Side-chain changes in an antibody Fv modelled against a bacterial heavy-metal-associated domain

The starting design was an antibody Fv positioned across the helices and adjoining loops of a bacterial heavy-metal-associated domain-containing protein. All structures and binding effects were computed, not measured.

Target sequence: METLILELDGMSCGGCVASVQKILSSQAGVQSATVSLSPQQAEIQFDPAQTGRPQLVKAIEEAGYDVR

Starting design, numbered sequentially along each chain: VH: QVQLQQPGAELVKPGASVKLSCKASGYNITLHEMNWVKQRPGQGLEWIGNVFIIVDMTNYNEKFKNKATLTVDTSSSTAYMQLSSLTSDDSAFYYCVRGSGTRRIYWGQGTLVTVSA VL: EIVMTQAAPSVPVTPGESVSISCRSSKSLLSSDGNTYLNWFLQRPGQSPQLLIYRLSNRASGVPDRFSGSGSETAFTLRTSRVEAEDVGVYYCMQSLGDFVTFGSGTKLELK

Structure prediction before any mutation:
């Protein structure tokens, strides 16, 4: 298991944290994801044999947010 | 691929109600805001309200609070908007719009509601 | 709530020229995260609106680089250089600060 920290941008709503957290936790190979607003970031524990930064960034961007 | 499917048209009588559907595919409908937008032919966009299931939140533009009722059936991945007590002022295109965040916003093709005696 | 104003209902333009479209908000759209939550859409005839610019100055995927957005906390400008026939339509600004959404009244770009 590896840990990835992604700085996020564009979370302007009260439901955004819950949404992004669920989206990331639902990705194959993700053990846990913790999303915060201050700072806007996600801390992700994942299996590098199943997923990685490119796939996780893509999931966030498809949900409508930026990764810095 | 995210898609929002809406019926193309609805013809309804004054005083009746209509329930407009928006079938979501390619994502989990509970994880994103579903917005509804009105556009009378040749006119601008008006936000009606939204539903955000994961946080149990429904918001209405005050102008539409007594006209529109927004719901989501999660088992069918379908958002609904019921319009009540229809008048000619309700004749318009109605769009469903998925918009959590602002980077990616998906619009349905719209349903043209025509209120005619 | 937050009122969005587009004072010009239409702007005539000659193909190949640059044009600017203005929008104002009744309240600051600058959030504590440093972003300004002002977005621009183009609705071409017979189509659903298409996102052009999000959070003031970011171009959406697939949008030509001739489109740019700028502004302050309450006054915003969409600029398009070298206007083409495909740029014809109605341009809307939209605020997305918080849980409520408000559109401007739209500015129609017309070829002369």

The heavy chain covered the helices: L31, F52, I54 and V55 lay along the target's G15–I23 stretch, and H32 rested on target A63. Heavy R103 and R104 met the target's E61–D66 segment. The light chain faced the loops, with D33, N35, Y37, Y54 and R55 collectively reaching target D9, G10, S12, Q40 and D66. Each candidate was built from the best design so far, called the template.

(1) The first candidate carried light D33→E + Y54→H. D33, in CDR-L1, had hydrogen-bonded to target Q40 near the like-charged D9, and framework Y54 to target D66. The pair made little difference to predicted binding and was set aside. E33 only grazed target M11 and Q40, and H54 had no stable partner, suggesting that neither hydrogen bond was essential here.

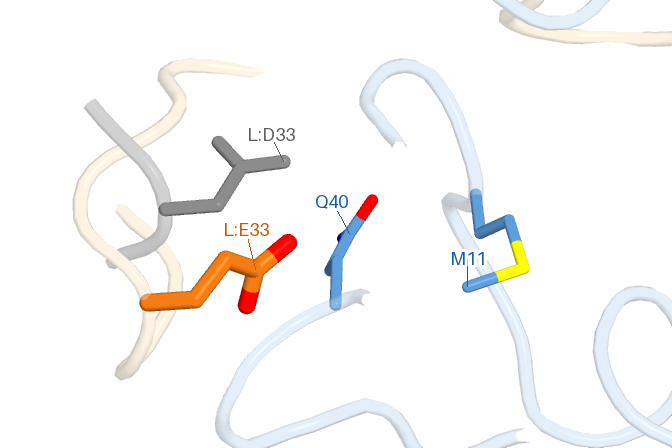
Light D33→E near target M11 and Q40, with the old side chain gray, the new one orange and target residues blue. Dashes in these pictures mark polar contacts in a single prediction; the text counts only contacts that most of the models share.

(2) Heavy S100→D replaced a CDR-H3 serine that had no steady contact with the target. The change appeared to compromise modelled binding and was dropped. The candidate could not be placed reliably, so any penalty for bringing a carboxylate toward this acidic target remained conjecture.

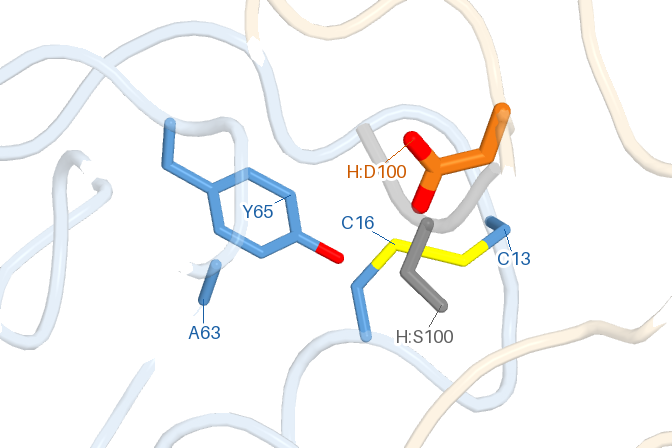
Heavy S100→D laid onto the earlier pose, with target C13, C16, A63 and Y65.

(3) Heavy S100→I + light G98→Q changed the same serine and a CDR-L3 glycine that had brushed target S12 and C13. This candidate was predicted to engage the target more tightly, and became the template. Neither new side chain made a lasting contact, but light D99 gained a hydrogen bond to the backbone of target G14. The benefit was probably indirect, through loop shape, and could not be assigned to either change alone.

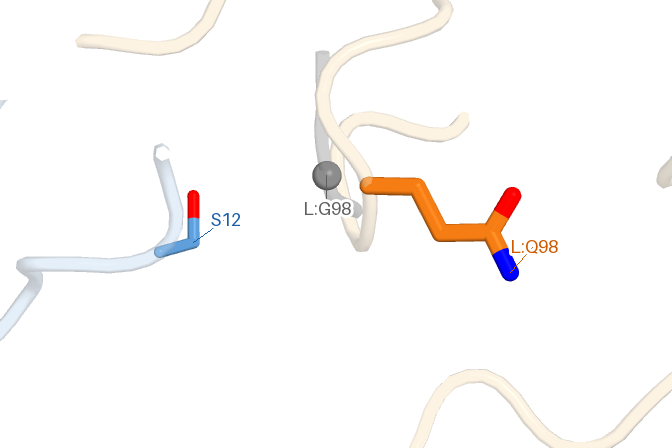
Light G98→Q beside target S12.

(4) Heavy I100→P replaced the new isoleucine, itself without a steady target partner. The candidate showed reduced predicted binding and was discarded. P100 grazed target S12 and heavy H32 bonded to the backbone of target A63, but heavy L31, R103 and R104 lost their packing on target K22, G64 and E62, respectively. Proline's constrained backbone may have distorted CDR-H3.

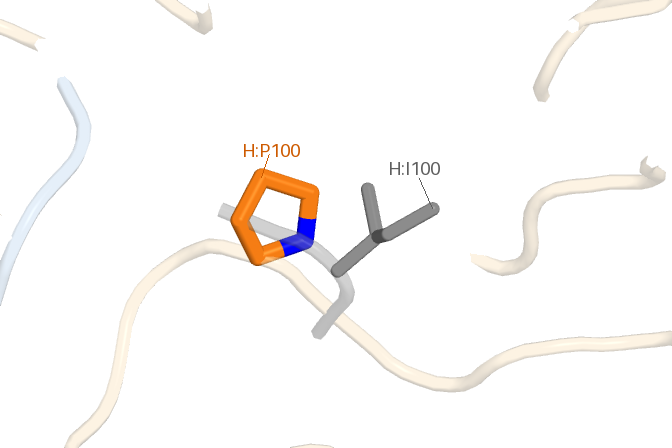
Heavy I100→P, with the old binder laid onto the new pose.

(5) Heavy R103→H altered a CDR-H3 arginine that had lain against target G64 and formed a salt bridge with D66. The candidate was computed to be neither stronger nor weaker, and arginine stayed. Histidine packed against and hydrogen-bonded to target G64 and Y65, and also bonded to D66, while light D99 lost its bond to target G14. The new contacts plausibly offset those lost.

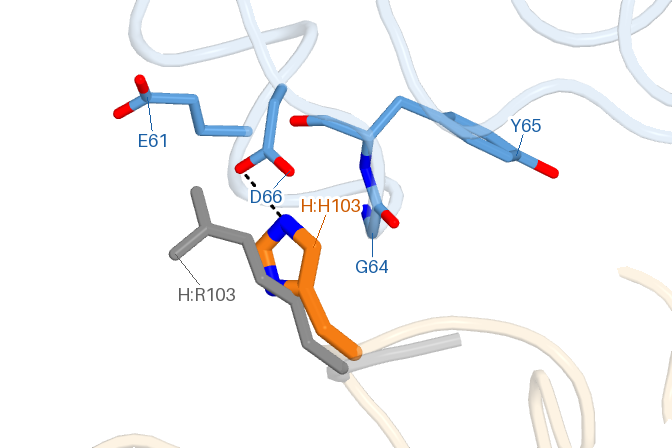
Heavy R103→H with target E61, G64, Y65 and D66.

(6) Light D33→E + Q98→G lengthened the acid beside target D9 and Q40 and removed a glutamine with no regular contact. The combination was essentially neutral for predicted binding and was not retained. E33 preserved both the Q40 bond and the unfavorable proximity to D9, while G98 again skimmed target S12 and C13. This hinted that heavy I100 had mattered more than the glutamine in candidate 3.

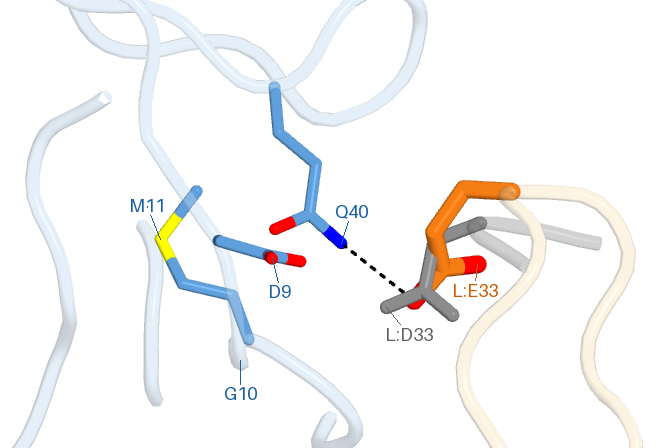
Light D33→E with target D9, G10, M11 and Q40.

(7) Heavy R104→Y replaced the CDR-H3 arginine resting on target E62 and G64. In the model it appeared to weaken binding, and the template stood. Tyrosine kept those contacts and added target E61, but heavy T102 lost its packing on target Y65, as did heavy R103 on G64. A flexible cation probably suited this acidic patch better than a rigid ring.

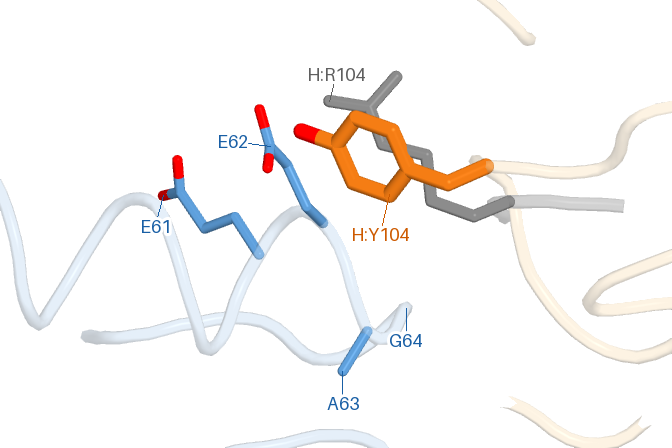
Heavy R104→Y with target E61, E62, A63 and G64.

(8) Heavy T102→S + light L30→K changed a CDR-H3 threonine lying against target G64 and Y65 and a CDR-L1 leucine with no stable contact. The candidate was expected to bind less tightly than the template and was rejected. S102 met target G10, K30 found no partner, and the pose shifted. Heavy L31 and H32 gained packing along target A63–Y65, while contacts with target A18 and K22 and that of heavy R103 with G64 were lost. Either change could have been responsible.

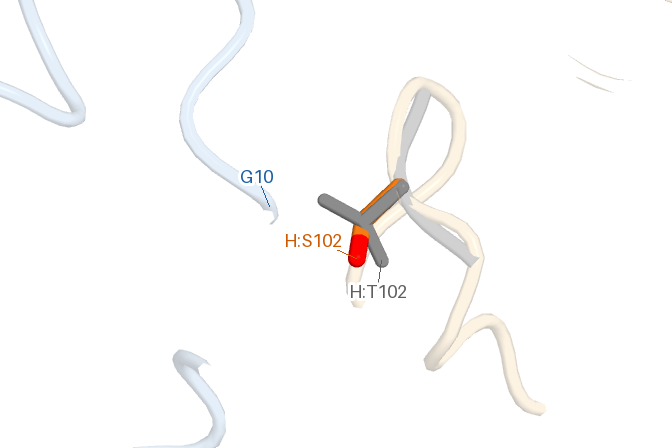
Heavy T102→S near target G10, with the old binder laid onto the new pose.

(9) Heavy T102→S was next made alone, removing a methyl group from the residue touching target G64 and Y65. This candidate also showed reduced computed binding and was not kept. Serine again lay against target G10 instead. Since both residues carry a hydroxyl, threonine's branched shape seemed to be the useful feature.

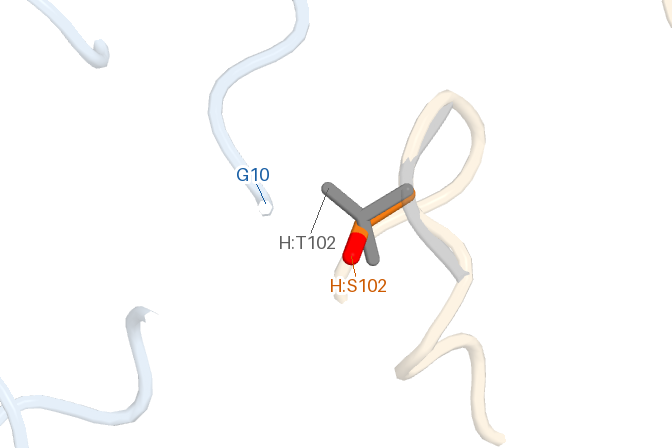
Heavy T102→S alone near target G10, with the old binder superposed on the new pose.

(10) Light Y37→L + Y54→H replaced the CDR-L1 tyrosine covering target G10 and S12 and the framework tyrosine, by now only grazing D66. The candidate was predicted to be much the weaker binder and was discarded. Neither replacement held a contact. Light R55 lost its packing on target G10, light S96 its bond to S12, and heavy T102 its packing on Y65. Because Y54→H had been tolerated in candidate 1, removal of Y37 was the likelier cause.

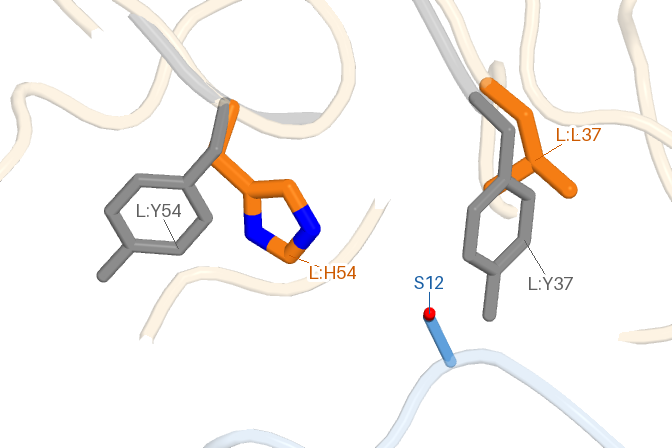
Light Y37→L + Y54→H with target S12, the old binder laid onto the new pose.

(11) Heavy I29→F enlarged a CDR-H1 residue that had no persistent contact with the target. It was a large gain for predicted binding and entered the template. F29 made no steady contact either, but its neighbors rearranged: heavy L31 gained packing on target E62 and A63, and heavy H32 bonded to the E62 backbone. L31 gave up target S19 and K22, and heavy F52 also left S19. The ring may have reshaped the loop from within, seating it better against the helix bearing E62.

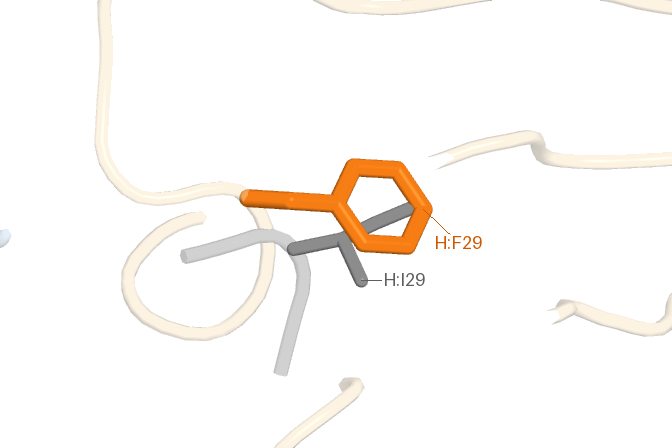
Heavy I29→F, with the old binder laid onto the new pose.

(12) Heavy F52→L + light Y37→R exchanged two aromatic residues. F52, in CDR-H2, had covered target C13, G15 and C16, while Y37 had lain over G10 and S12 and bonded to the M11 backbone. The pair appeared to compromise modelled binding severely and was dropped. L52 no longer reached C13, and R37 traded the tyrosine's contacts for a salt bridge with target D9. Heavy-chain contacts elsewhere were both gained and lost. The new charge pair apparently could not make up for two rings lying on a glycine-rich surface.

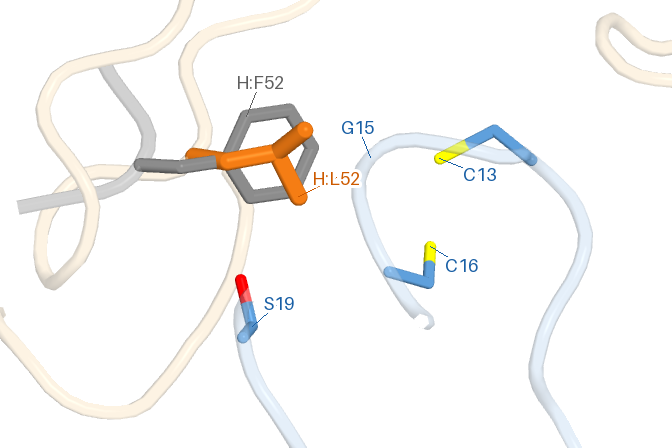
Heavy F52→L with target C13, G15, C16 and S19.

(13) Light Y37→S + R55→H changed the same tyrosine and a CDR-L2 arginine that had touched target G10 and formed salt bridges with D9 and D66. The candidate was predicted to engage less tightly, leaving the template in place. S37 and H55 merely brushed target S12 and G10, respectively. New light-chain contacts with target L37, Q40 and S12 seemed insufficient to replace the ring and the salt bridges.

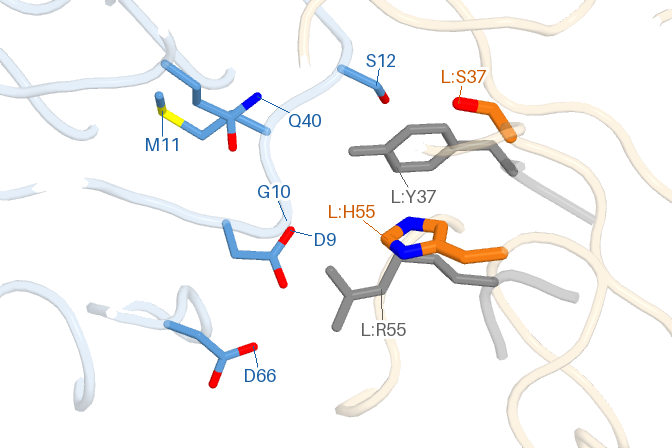
Light Y37→S + R55→H with target D9, G10, M11, S12, Q40 and D66.

(14) Heavy R104→W + light Y37→M again altered the tyrosine over target G10–S12, along with an arginine that now bonded to the backbone of target E61, touched G64 and paired with D66. The candidate showed greatly reduced predicted binding and was rejected. W104 had no stable contact, and M37 retained only target S12. Despite some new contacts elsewhere, hydrophobic bulk appeared a poor substitute for the charge and hydrogen bonds removed.

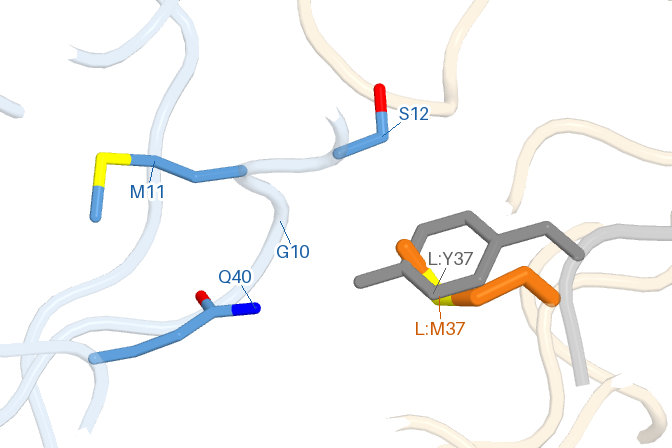
Light Y37→M with target G10, M11, S12 and Q40.

(15) Light D33→P removed the aspartate that bonded to target Q40 close to D9. The candidate was the weaker binder in the model and was set aside. Proline made no steady contact, and light N35 lost its hydrogen bond to target D9. Any relief of charge repulsion was probably outweighed by the loss of these bonds.

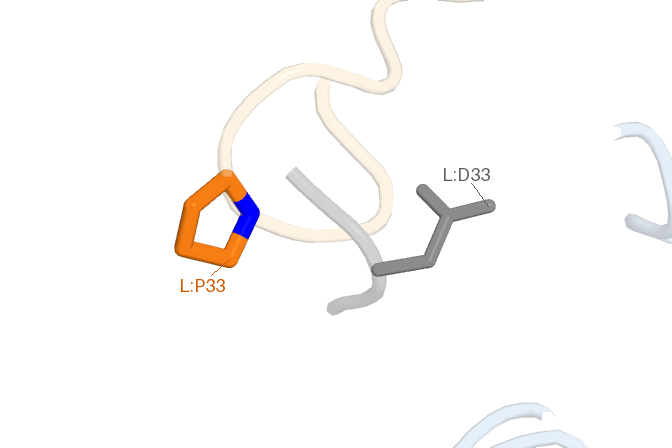
Light D33→P, with the old binder laid onto the new pose.

(16) Heavy L31→R + light D33→L replaced the CDR-H1 leucine nestled against target I23, E62 and A63, together with the same aspartate. The pair was a large loss for computed binding and was not kept. R31 retained I23 and formed a salt bridge with E62 but left A63. Light L33 touched target Q40 without a hydrogen bond, and light R55 lost its salt bridge to target D9. Poorer helix packing and weakened polar contacts could both have contributed.

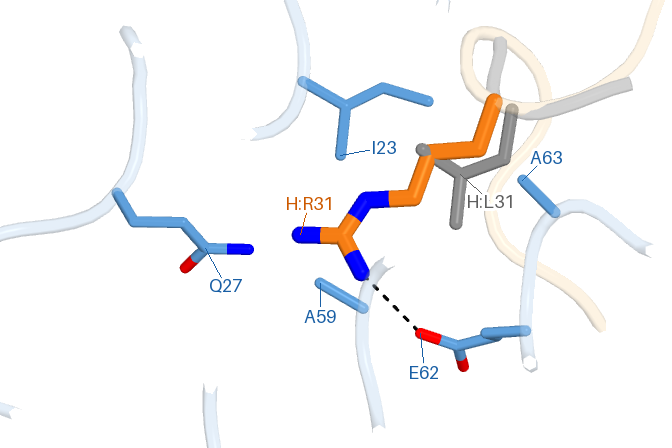
Heavy L31→R with target I23, Q27, A59, E62 and A63.

(17) Light Q98→G restored the original glycine in place of a glutamine that only grazed target S12 and C13. The change appeared to boost predicted binding and was adopted. G98 formed a backbone-to-backbone hydrogen bond with target S12, perhaps permitted by glycine's flexibility. That bond had been absent in candidate 6, which carried light E33 and lacked heavy F29, so the benefit probably depended on context.

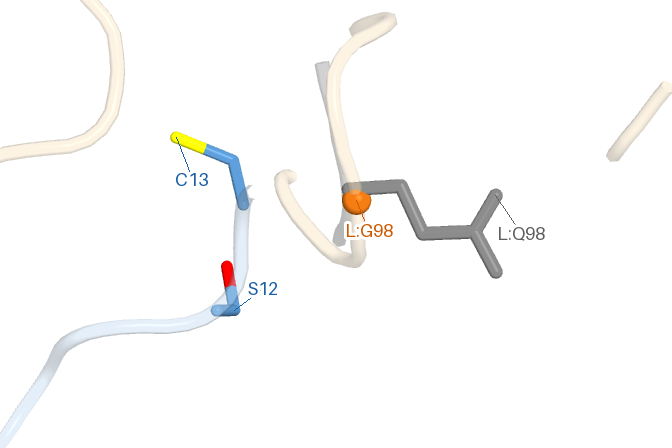
Light Q98→G with target S12 and C13.

Candidate 17 was the best design overall, with a confidently modelled interface and far better predicted binding than the start. Its net changes were heavy I29→F + S100→I, neither of which made steady contact with the target.

Final design: VH: QVQLQQPGAELVKPGASVKLSCKASGYNFTLHEMNWVKQRPGQGLEWIGNVFIIVDMTNYNEKFKNKATLTVDTSSSTAYMQLSSLTSDDSAFYYCVRGIGTRRIYWGQGTLVTVSA VL: EIVMTQAAPSVPVTPGESVSISCRSSKSLLSSDGNTYLNWFLQRPGQSPQLLIYRLSNRASGVPDRFSGSGSETAFTLRTSRVEAEDVGVYYCMQSLGDFVTFGSGTKLELK

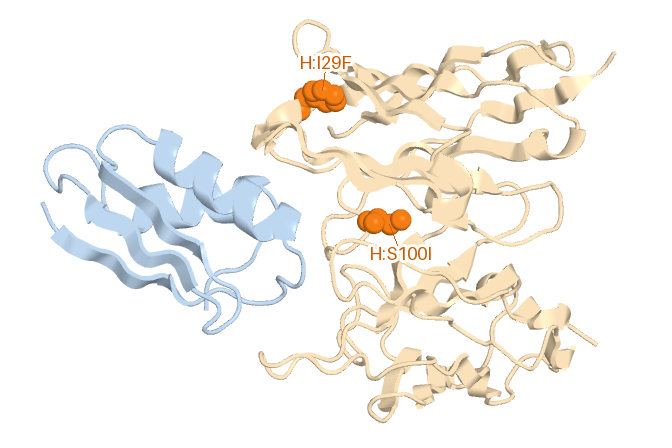
The final complex, with the target pale blue, the binder pale orange and the side chains of heavy I29→F + S100→I as orange spheres.

Taken together, the predictions favored aromatic rings over the target's G10–C16 stretch, supplied by light Y37 and heavy F52, although these were only ever changed alongside other residues. Nonpolar heavy L31, I54, V55 and M57 covered the helices. Acidic target D9 and D66 were met by light R55 and heavy R103 and R104, with histidine tolerated at heavy 103. Light D33, N35, S96 and D99 added hydrogen bonds, and glutamate was tolerated at light 33.

The predictions also favored residues that seemed to shape the loops: phenylalanine at heavy 29, isoleucine at heavy 100, threonine at heavy 102 and, in that setting, glycine at light 98. They disfavored proline at heavy 100 or light 33, aspartate at heavy 100, serine at heavy 102, aromatic residues at heavy 104, and combinations that gave up established packing for a new salt bridge.